A glutamate at the end of a helix marks our site, with more acidic residues beside it and a nonpolar patch on a neighbouring helix. The target is a GntR family transcriptional regulator from Betaproteobacteria. Nothing here is measured in a lab: structures are computed, and each effect is judged from the predicted interface.

Here is the target: MSKQRPDHPAPARRKPAVRPSSAPAAVAGAPAKRGTTAVDLRIYRAVFNAVMSHRLPPGTHLGEADFCELYQVSRTTVRKALQRLAHDHIIELRPNRGAVIASPTPDEAREIFAARRAIEREIVPLAIANATPASLQRIHAAMAEENAARQSGDRANWIRLGGEFHLLLAELAGNRVLQRFMAELVSRCSLIIALYESPGAHMCGNDEHARLVTLIEEGETVEAVALIEHHLLEIESRLRLRETRRKVKLAEVLDVA

And here is our starting minibinder: MRLEMEDEKISIEIRRNKLLNKKHPVLAYPVEGTMSVLISPGATKKQVEDSIREAGKEFGNEKLAKIALEWLEELDEAGELDWLKKD

In silico complex, binder last:
């Protein structure tokens, strides 16, 4: 048997001495809370961003002690952040087993994508109706960041920024309830894509986002809704969601003797 | 309608949109050297001019706004803006 060589670029193998704790996208609209809310929100956003970039894969165990050490906070603060993540279905909290990044089933994946299409059908018309000079400039800035990540080969940020484009549209729609639903659905779709997408697939093409922005600027609501639906259906169609478990034939795997 | 000034990497793009946006009958904003101007039905030339000036101030791009205003005047003199509502 020949050994395969590594197929990916040789990343830095040393542990980084300092881990950056950036929170690239702010969750808009939440009222400020007293106390240590800022740190548990930072933990929430860090996990959210790692899921959105595919750096935290489904099934990964999240150790409370690791978060306590990294953020220099109590277990109570860490547990608050984990409870918020569980409420949003980003993680699963299990009795006596701690926290794990969620792994949606193929049936759940189909349901989640259907819900996302339904919500984005409402978000796009609202984003058009609420357009302002500032919101349109923000949309273009978001596309520029995504394009820069793609051109520089920064795949993790390219994946994350592609999803964040949809979160920006949800923010601009001006309905905080829809915005919160979208943050949950987009992160869950990120987990589904990480689980079921074929290697090398492209989830958010720059051309489709550019076309959508043009339609938004022109007020072409019907066409913009059709484009976002088509875009999401294409993403789903590239996922391997078929029931692929082989039936185990016991005669083939058991020694009956 | 589009004006390109390739040597300066400046462009102006004026588009008629289908949105009836009473708060913003004209949406003007710069993106990477392009002033985009989106005009709703029923907007006046004055509203277009005011929106371009405001975008120049709000986004710190008054040179681009000045160029856009000059081109808007050329378009008006050429009869290309007759679809705008009279003040």
């Amino acid at each position: 048997m020949s050994k395969q060589r590594p197929d990916h670029p040789a990343p830095a193998r040393r542990k980084p001495a300092v881990r950056p704790s950036s929170a690239p996208a702010a969750v808009a609209g939440a009222p400020a809370k007293r106390g240590t809310t800022a740190v548990d929100l930072r933990i929430y956003r860090a996990v959210f961003n790692a899921v959105m970039s595919h750096r935290l894969p489904p099934g990964t165990h999240l150790g409370e002690a690791d978060f306590c050490e990294l953020y220099q906070v109590s277990r109570t603060t860490v547990r608050k952040a984990l409870q918020r993540l569980a409420h949003d279905h980003i993680i699963e909290l299990r009795p006596n087993r701690g926290a794990v990044i969620a792994s949606p089933t193929p049936d759940e994946a189909r349901e989640i994508f259907a819900a996302r299409r339904a919500i984005e059908r409402e978000i796009v018309p609202l984003a058009i109706a609420n357009a302002t000079p500032a919101s349109l400039q923000r949309i273009h800035a978001a596309m520029a960041e995504e394009n820069a990540a793609r051109q520089s080969g920064d795949r993790a940020n390219w994946i994350r920024l592609g999803g964040e484009f949809h979160l920006l549209l949800a923010e601009l729609a001006g309905n905080r309830v829809l915005q919160r639903f979208m943050a949950e659905l987009v992160s869950r779709c990120s987990l589904i894509i990480a689980l079921y997408e074929s290697p090398g697939a492209h989830m958010c093409g720059n051309d489709e986002h550019a076309r959508l922005v043009t339609l938004i600027e022109e007020g072409e609501t019907v066409e913009a809704v059709a484009l976002i639906e088509h875009h999401l259906l294409e993403i789903e169609s590239r996922l391997r969601l078929r029931e692929t478990r082989r039936k185990v034939k016991l005669a083939e795997v058991l020694d009956v003797a | 309608m589009r004006l390109e000034m390739e040597d300066e990497k400046i462009s102006i793009e004026i588009r008629r949109n289908k949105l009836l946006n009473k708060k913003h009958p004209v949406l003007a904003y710069p993106v990477e050297g392009t002033m985009s101007v989106l005009i709703s039905p029923g907007a006046t030339k004055k509203q277009v001019e005011d929106s371009i000036r405001e975008a120049g101030k709000e986004f710190g791009n008054e040179k681009l706004a000045k160029i856009a205003l000059e081109w808007l005047e050329e378009l008006d003199e050429a009869g290309e803006l007759d679809w705008l509502k009279k003040d």

That glutamate is Glu217, and the binder meets it with Arg15, Tyr29 and Leu38. Our binder has 87 residues, so any higher number belongs to the target. Each variant is made from the best design so far, which we'll call the baseline.

## Variant 1

The short version for L27M with Y29K: much worse predicted binding. Both sit on the binder's third strand, where Leu27 and Tyr29 cover the target's Pro133 and Leu136, and the tyrosine hydrogen-bonds to Glu217. The variant cannot be placed reliably on the target. Lysine may be a poor cover for that patch, but we can't separate the edits, and we keep neither.

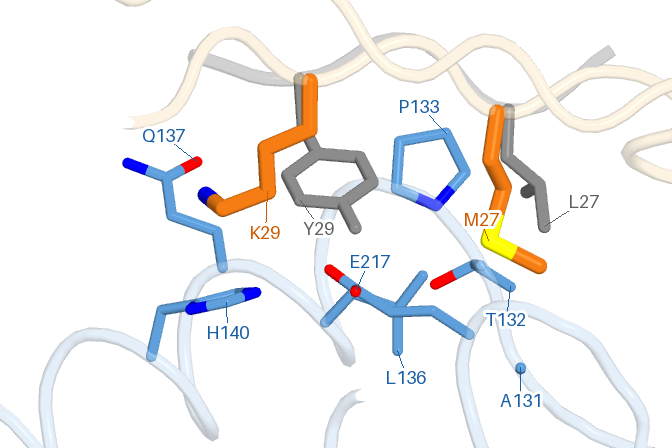
Y29K and L27M near Pro133, Leu136 and Glu217, with old side chains gray, new ones orange and target residues blue. The close-ups each come from a single predicted structure, whose polar contacts are dashed; the text goes by what most predictions agree on, which may be fewer bonds.

## Variant 2

The L19K and N21R edits are predicted to boost affinity greatly. In this binder loop, Leu19 lay against Gly219, whereas lysine lies against the acidic Glu220. Asn21 hydrogen-bonded to the backbone of Ala131, whereas arginine reaches the backbones of Ile128, Ile216 and Glu217. Long and rich in hydrogen-bond donors, it plausibly ties the binder to both helix ends. The pair becomes our baseline.

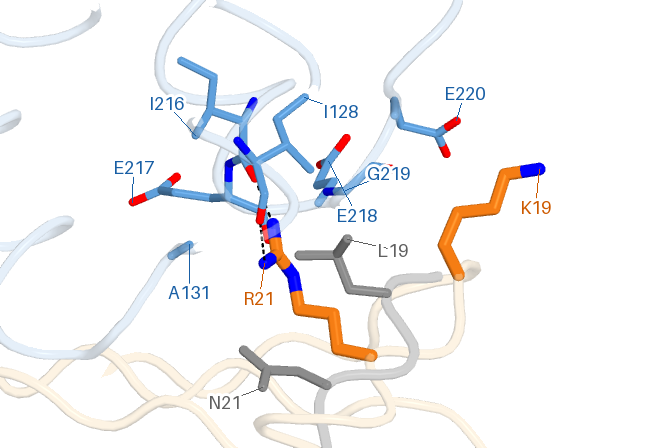
N21R and L19K near the target's Ile128, Ile216, Glu217 and Glu220.

## Variant 3

Now take K19Y, R21K, Y29R and E58H. The predicted hold on the target? Far looser. We replace both new loop residues, the strand's tyrosine, and a helix glutamate that only grazed Pro133 and Ala134. No trustworthy arrangement emerges, so the blame stays unassigned and the baseline stands.

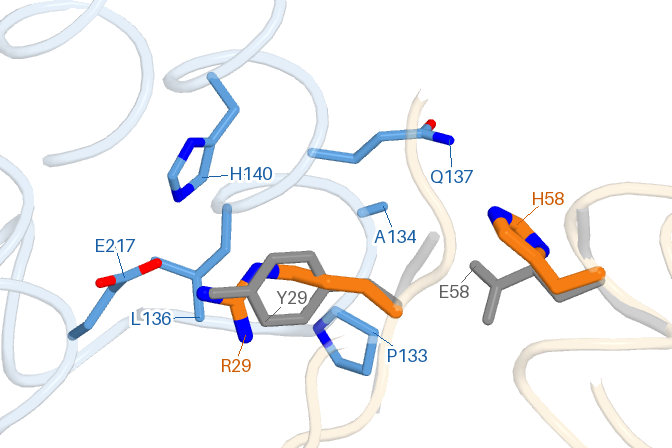
Y29R and E58H, overlaid on the baseline's pose, near the target's Pro133, Ala134 and Glu217.

## Variant 4

For N17A with V31P, the short version is that binding is predicted to be much weaker. The loop's Asn17 rested against Glu218 and the third strand's Val31 against His140; the new contacts are uncertain. Proline lacks a backbone amide hydrogen and may disrupt the strand. We drop both edits.

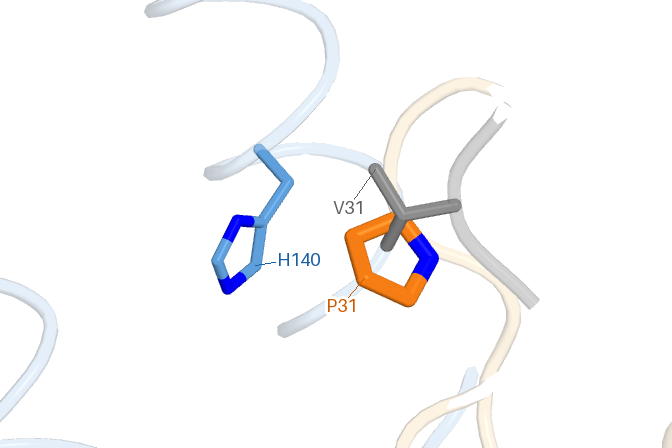
V31P beside the target's His140.

## Variant 5

The R21Y and L38R edits severely compromise predicted affinity. Tyrosine lies against Ile128, Ala131, Glu218 and Gly219, but of the arginine's backbone bonds it retains only that to Ile216. On the fourth strand, Arg38 turns a simple contact with Glu217 into a salt bridge, while Arg15 loses its own. Perhaps we have merely swapped bridges while sacrificing hydrogen bonds. Neither edit stays.

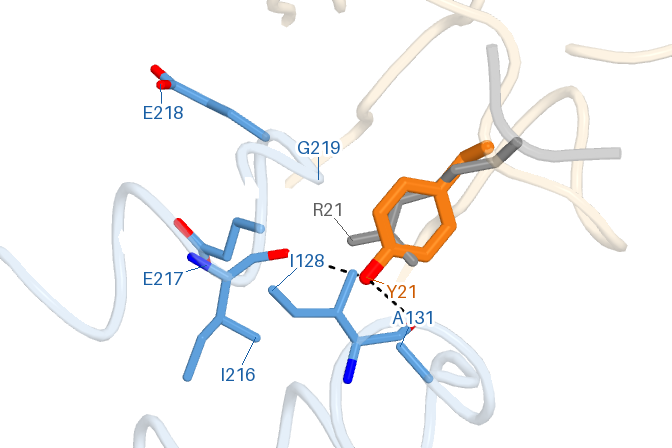
R21Y among the target's Ile128, Ala131, Ile216 and Glu218.

## Variant 6

Next come N17A and L20P, and the modelled hold is about the same. Alanine only brushes Glu218, where asparagine made fuller contact, and loop position 20 has no lasting contact either way. Asn17 therefore looks dispensable. The baseline is unchanged.

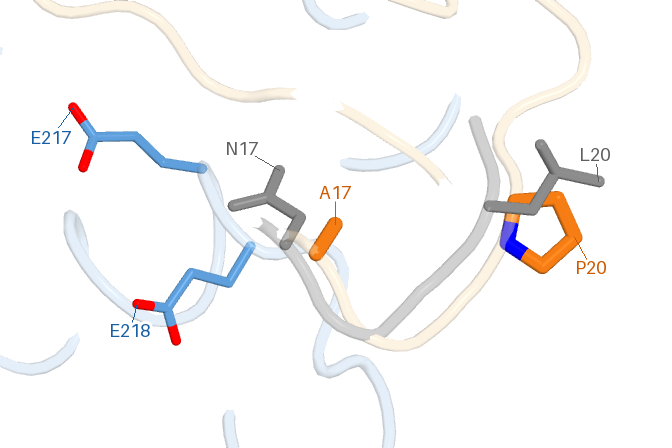
N17A and L20P near the target's Glu217 and Glu218.

## Variant 7

In short, N17A with R21H is expected to bind far worse. Alanine again withdraws from Glu218, and histidine bonds to the backbone of Glu217 but misses Ile128 and Ile216. Since N17A was tolerated a moment ago, suspicion falls on histidine's shorter reach. We keep the baseline.

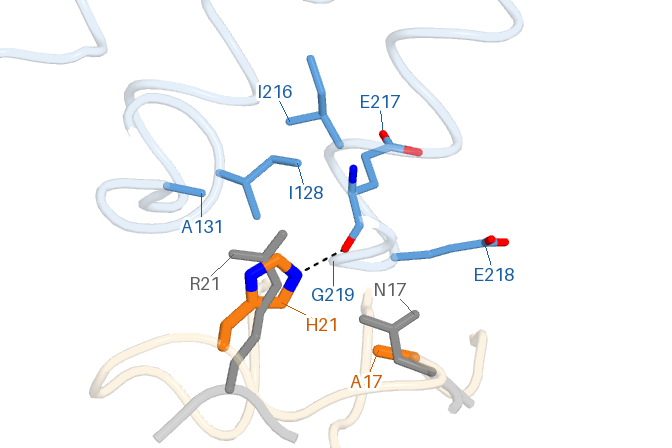
R21H and N17A near the target's Ile128, Ile216, Glu217 and Glu218.

## Variant 8

The N17D and R21H edits cut expected affinity sharply. This time there is no dependable complex to inspect. We again remove the arginine that spanned the helix ends, and aspartate brings a negative charge near Glu218, which may add repulsion. Both are discarded.

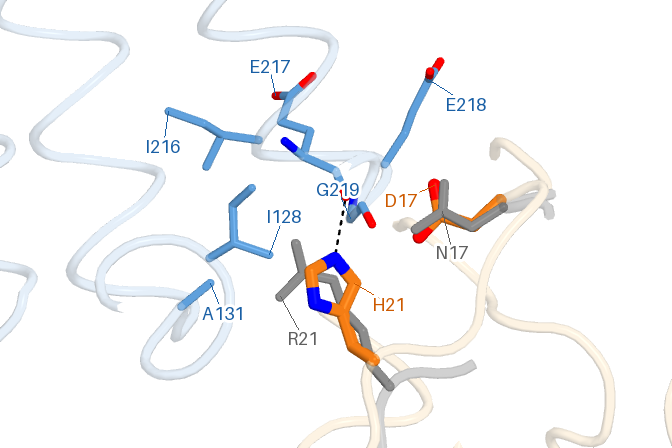
R21H and N17D near the target's Ile128, Glu217 and Glu218.

## Variant 9

Make R21Q, A28M, Y29K and V31L together, and the computed hold is far looser. Besides Arg21, we alter a stretch of strand facing Pro133, Leu136, Gln137 and His140. The binder's position becomes uncertain, so the contacts can't identify a culprit. Nothing carries forward.

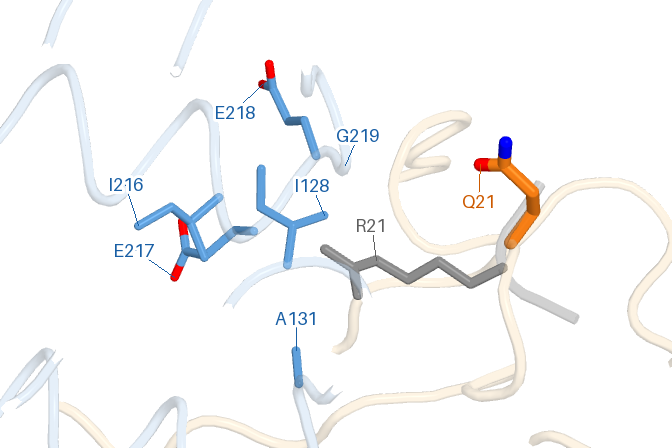
R21Q, overlaid on the baseline's pose, near the target's Ile128, Ile216 and Glu217.

## Variant 10

The verdict on R15E with F59K: much worse modelled binding. On the second strand, reversing the charge removes Arg15's salt bridge to Glu217. On the binder's helix, Phe59 covered Pro133, Ala134 and Gln137, whereas lysine finds no stable partner. The binder shifts, Arg21 loses Ile216, and Tyr29 leaves Pro133. Either edit could be responsible, and we keep neither.

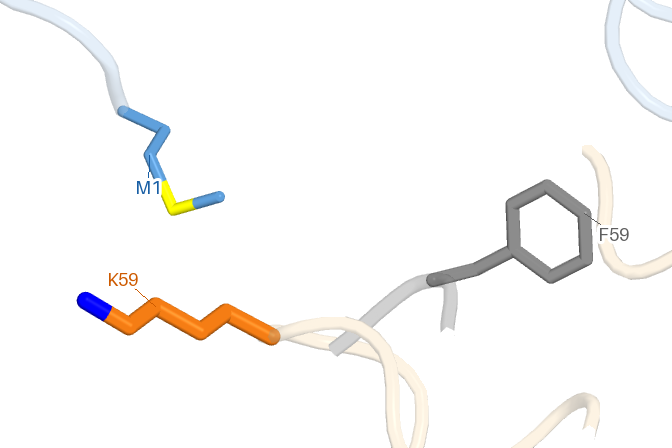
F59K, with the old binder overlaid on the new pose and the target's Met1 drawn.

## Variant 11

The K19Q and F59V edits greatly lower predicted affinity. Glutamine sits against Gly219 instead of Glu220, and valine only skims Gln137, leaving the phenylalanine's patch. The binder shifts again. The lost charge and the lost ring may both matter, and the baseline stays.

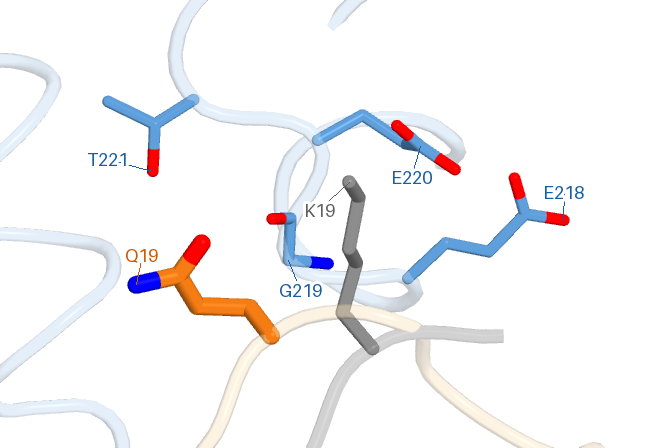
K19Q near the target's Gly219 and Glu220.

## Variant 12

Consider N17H, R21Q, L27H and Y29I. The expected hold? Much looser. The old residues touched Glu218, the helix ends and the Pro133 patch; their replacements can't be located with confidence. Histidine is more polar than leucine, and isoleucine lacks tyrosine's hydroxyl, though these are only possible causes. We set the variant aside.

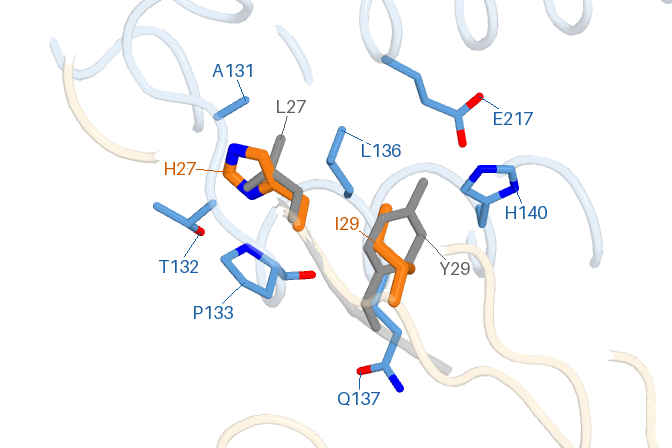
Y29I and L27H, overlaid on the baseline's pose, near the target's Pro133, Leu136 and Glu217.

## Variant 13

Briefly, A28M with E32S is computed to bind far worse. The strand's Ala28 scarcely reached Pro133, and the loop's Glu32 scarcely reached Ala144, yet no convincing complex is predicted. Such faint contacts don't explain the loss. The baseline remains.

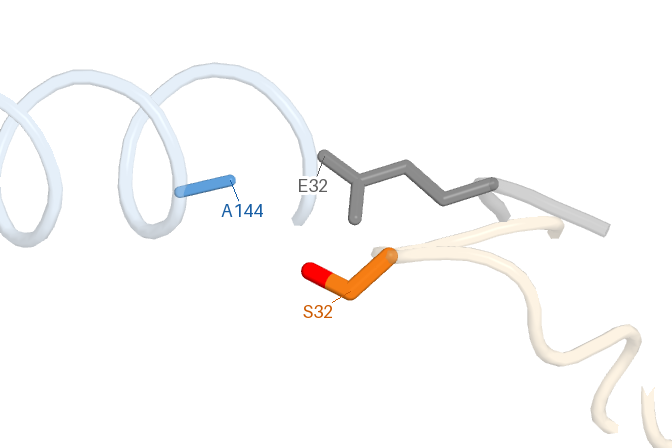
E32S, overlaid on the baseline's pose, near the target's Ala144.

## Variant 14

The N17L and V31I edits badly compromise modelled affinity. Asn17 met Glu218 and Val31 met His140, and the variant has no reliable placement. Leucine may suit an acidic neighbour poorly, or isoleucine may crowd the histidine, but the contacts don't settle it. We take neither.

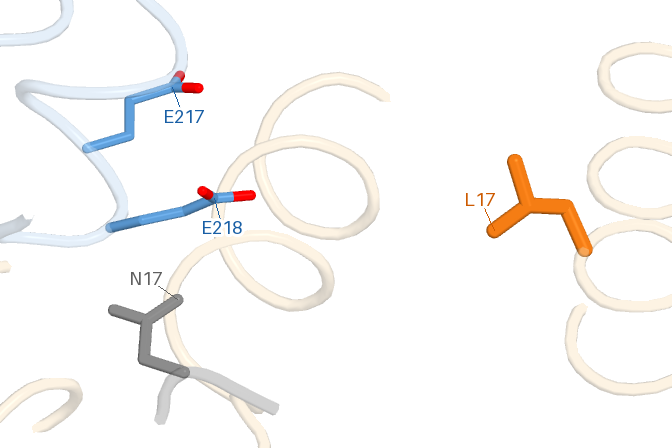
N17L, overlaid on the baseline's pose, near the target's Glu217 and Glu218.

## Variant 15

With I10G, N17P, K18R and N61D, the predicted hold is tighter. Lys18 only grazed Glu220, whereas arginine forms salt bridges with Glu220 and Glu223. Pro17 keeps the contact with Glu218 and may stiffen the loop. Strand position 10 and loop position 61 make no persistent contact before or after. The bridges are a tempting explanation, though no edit is isolated. All four enter the baseline.

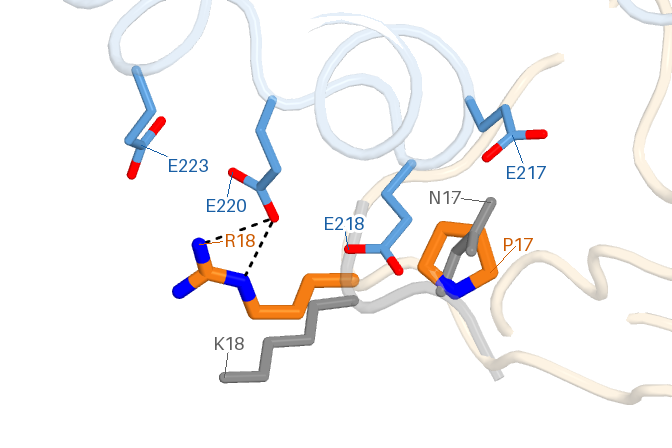
N17P and K18R near the target's Glu218, Glu220 and Glu223.

## Variant 16

The short version for R15K, H24N, Y29F and F59E: much worse predicted binding. Arg15 now bridges Glu217 and Glu218, but lysine reaches only Glu217. In the loop, Asn24 trades histidine's contact with Thr132 for a bond to Ala131's backbone. Phe29 still covers the patch but cannot hydrogen-bond to Glu217, and Glu59 loses the phenylalanine's contacts. These losses may add up, and we keep none of the edits.

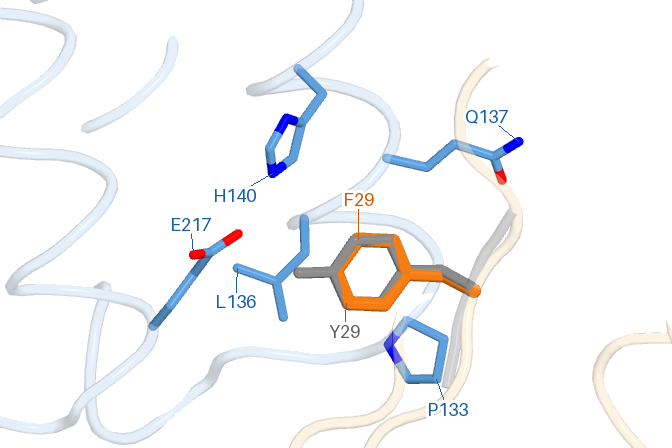
Y29F, with the old binder overlaid on the new pose, near the target's Pro133, Leu136 and Glu217.

## What this target wants

Our best design is variant 15, carrying I10G, N17P, K18R, L19K, N21R and N61D. Its interface is confidently modelled, and it is predicted to bind far better than the start.

Here is its sequence: MRLEMEDEKGSIEIRRPRKLRKKHPVLAYPVEGTMSVLISPGATKKQVEDSIREAGKEFGDEKLAKIALEWLEELDEAGELDWLKKD

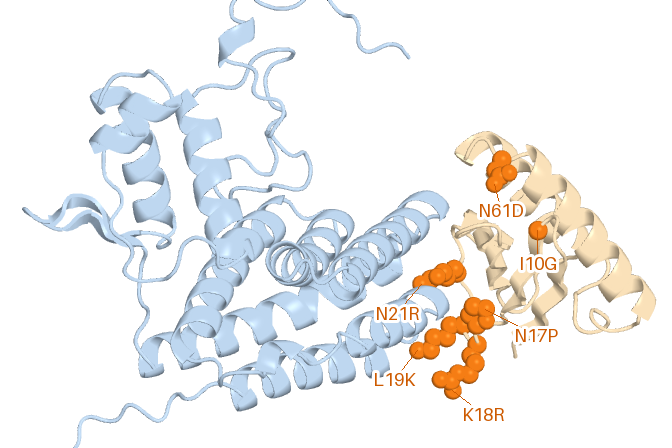
The final complex, with the target pale blue, the binder pale orange and side chains that differ from the start as orange spheres.

So what do the predictions favor? They favor arginine at binder position 21, reaching the backbones of Ile128, Ile216 and Glu217; every variant replacing it fares much worse. They favor arginines at 15 and 18 facing the target's glutamates, although the variant adding another at 38 loses ground.

Over the patch around Pro133, they favor leucine at 27, an aromatic ring at 59, and tyrosine at 29, whose hydroxyl also reaches Glu217. Valine at 31 is worth keeping against His140, while position 17 can accept alanine or proline. The predictions argue against charges at 29 or 59, acids facing the glutamates, and shorter side chains at 21. Because the edits always come in groups, each of these preferences remains an inference.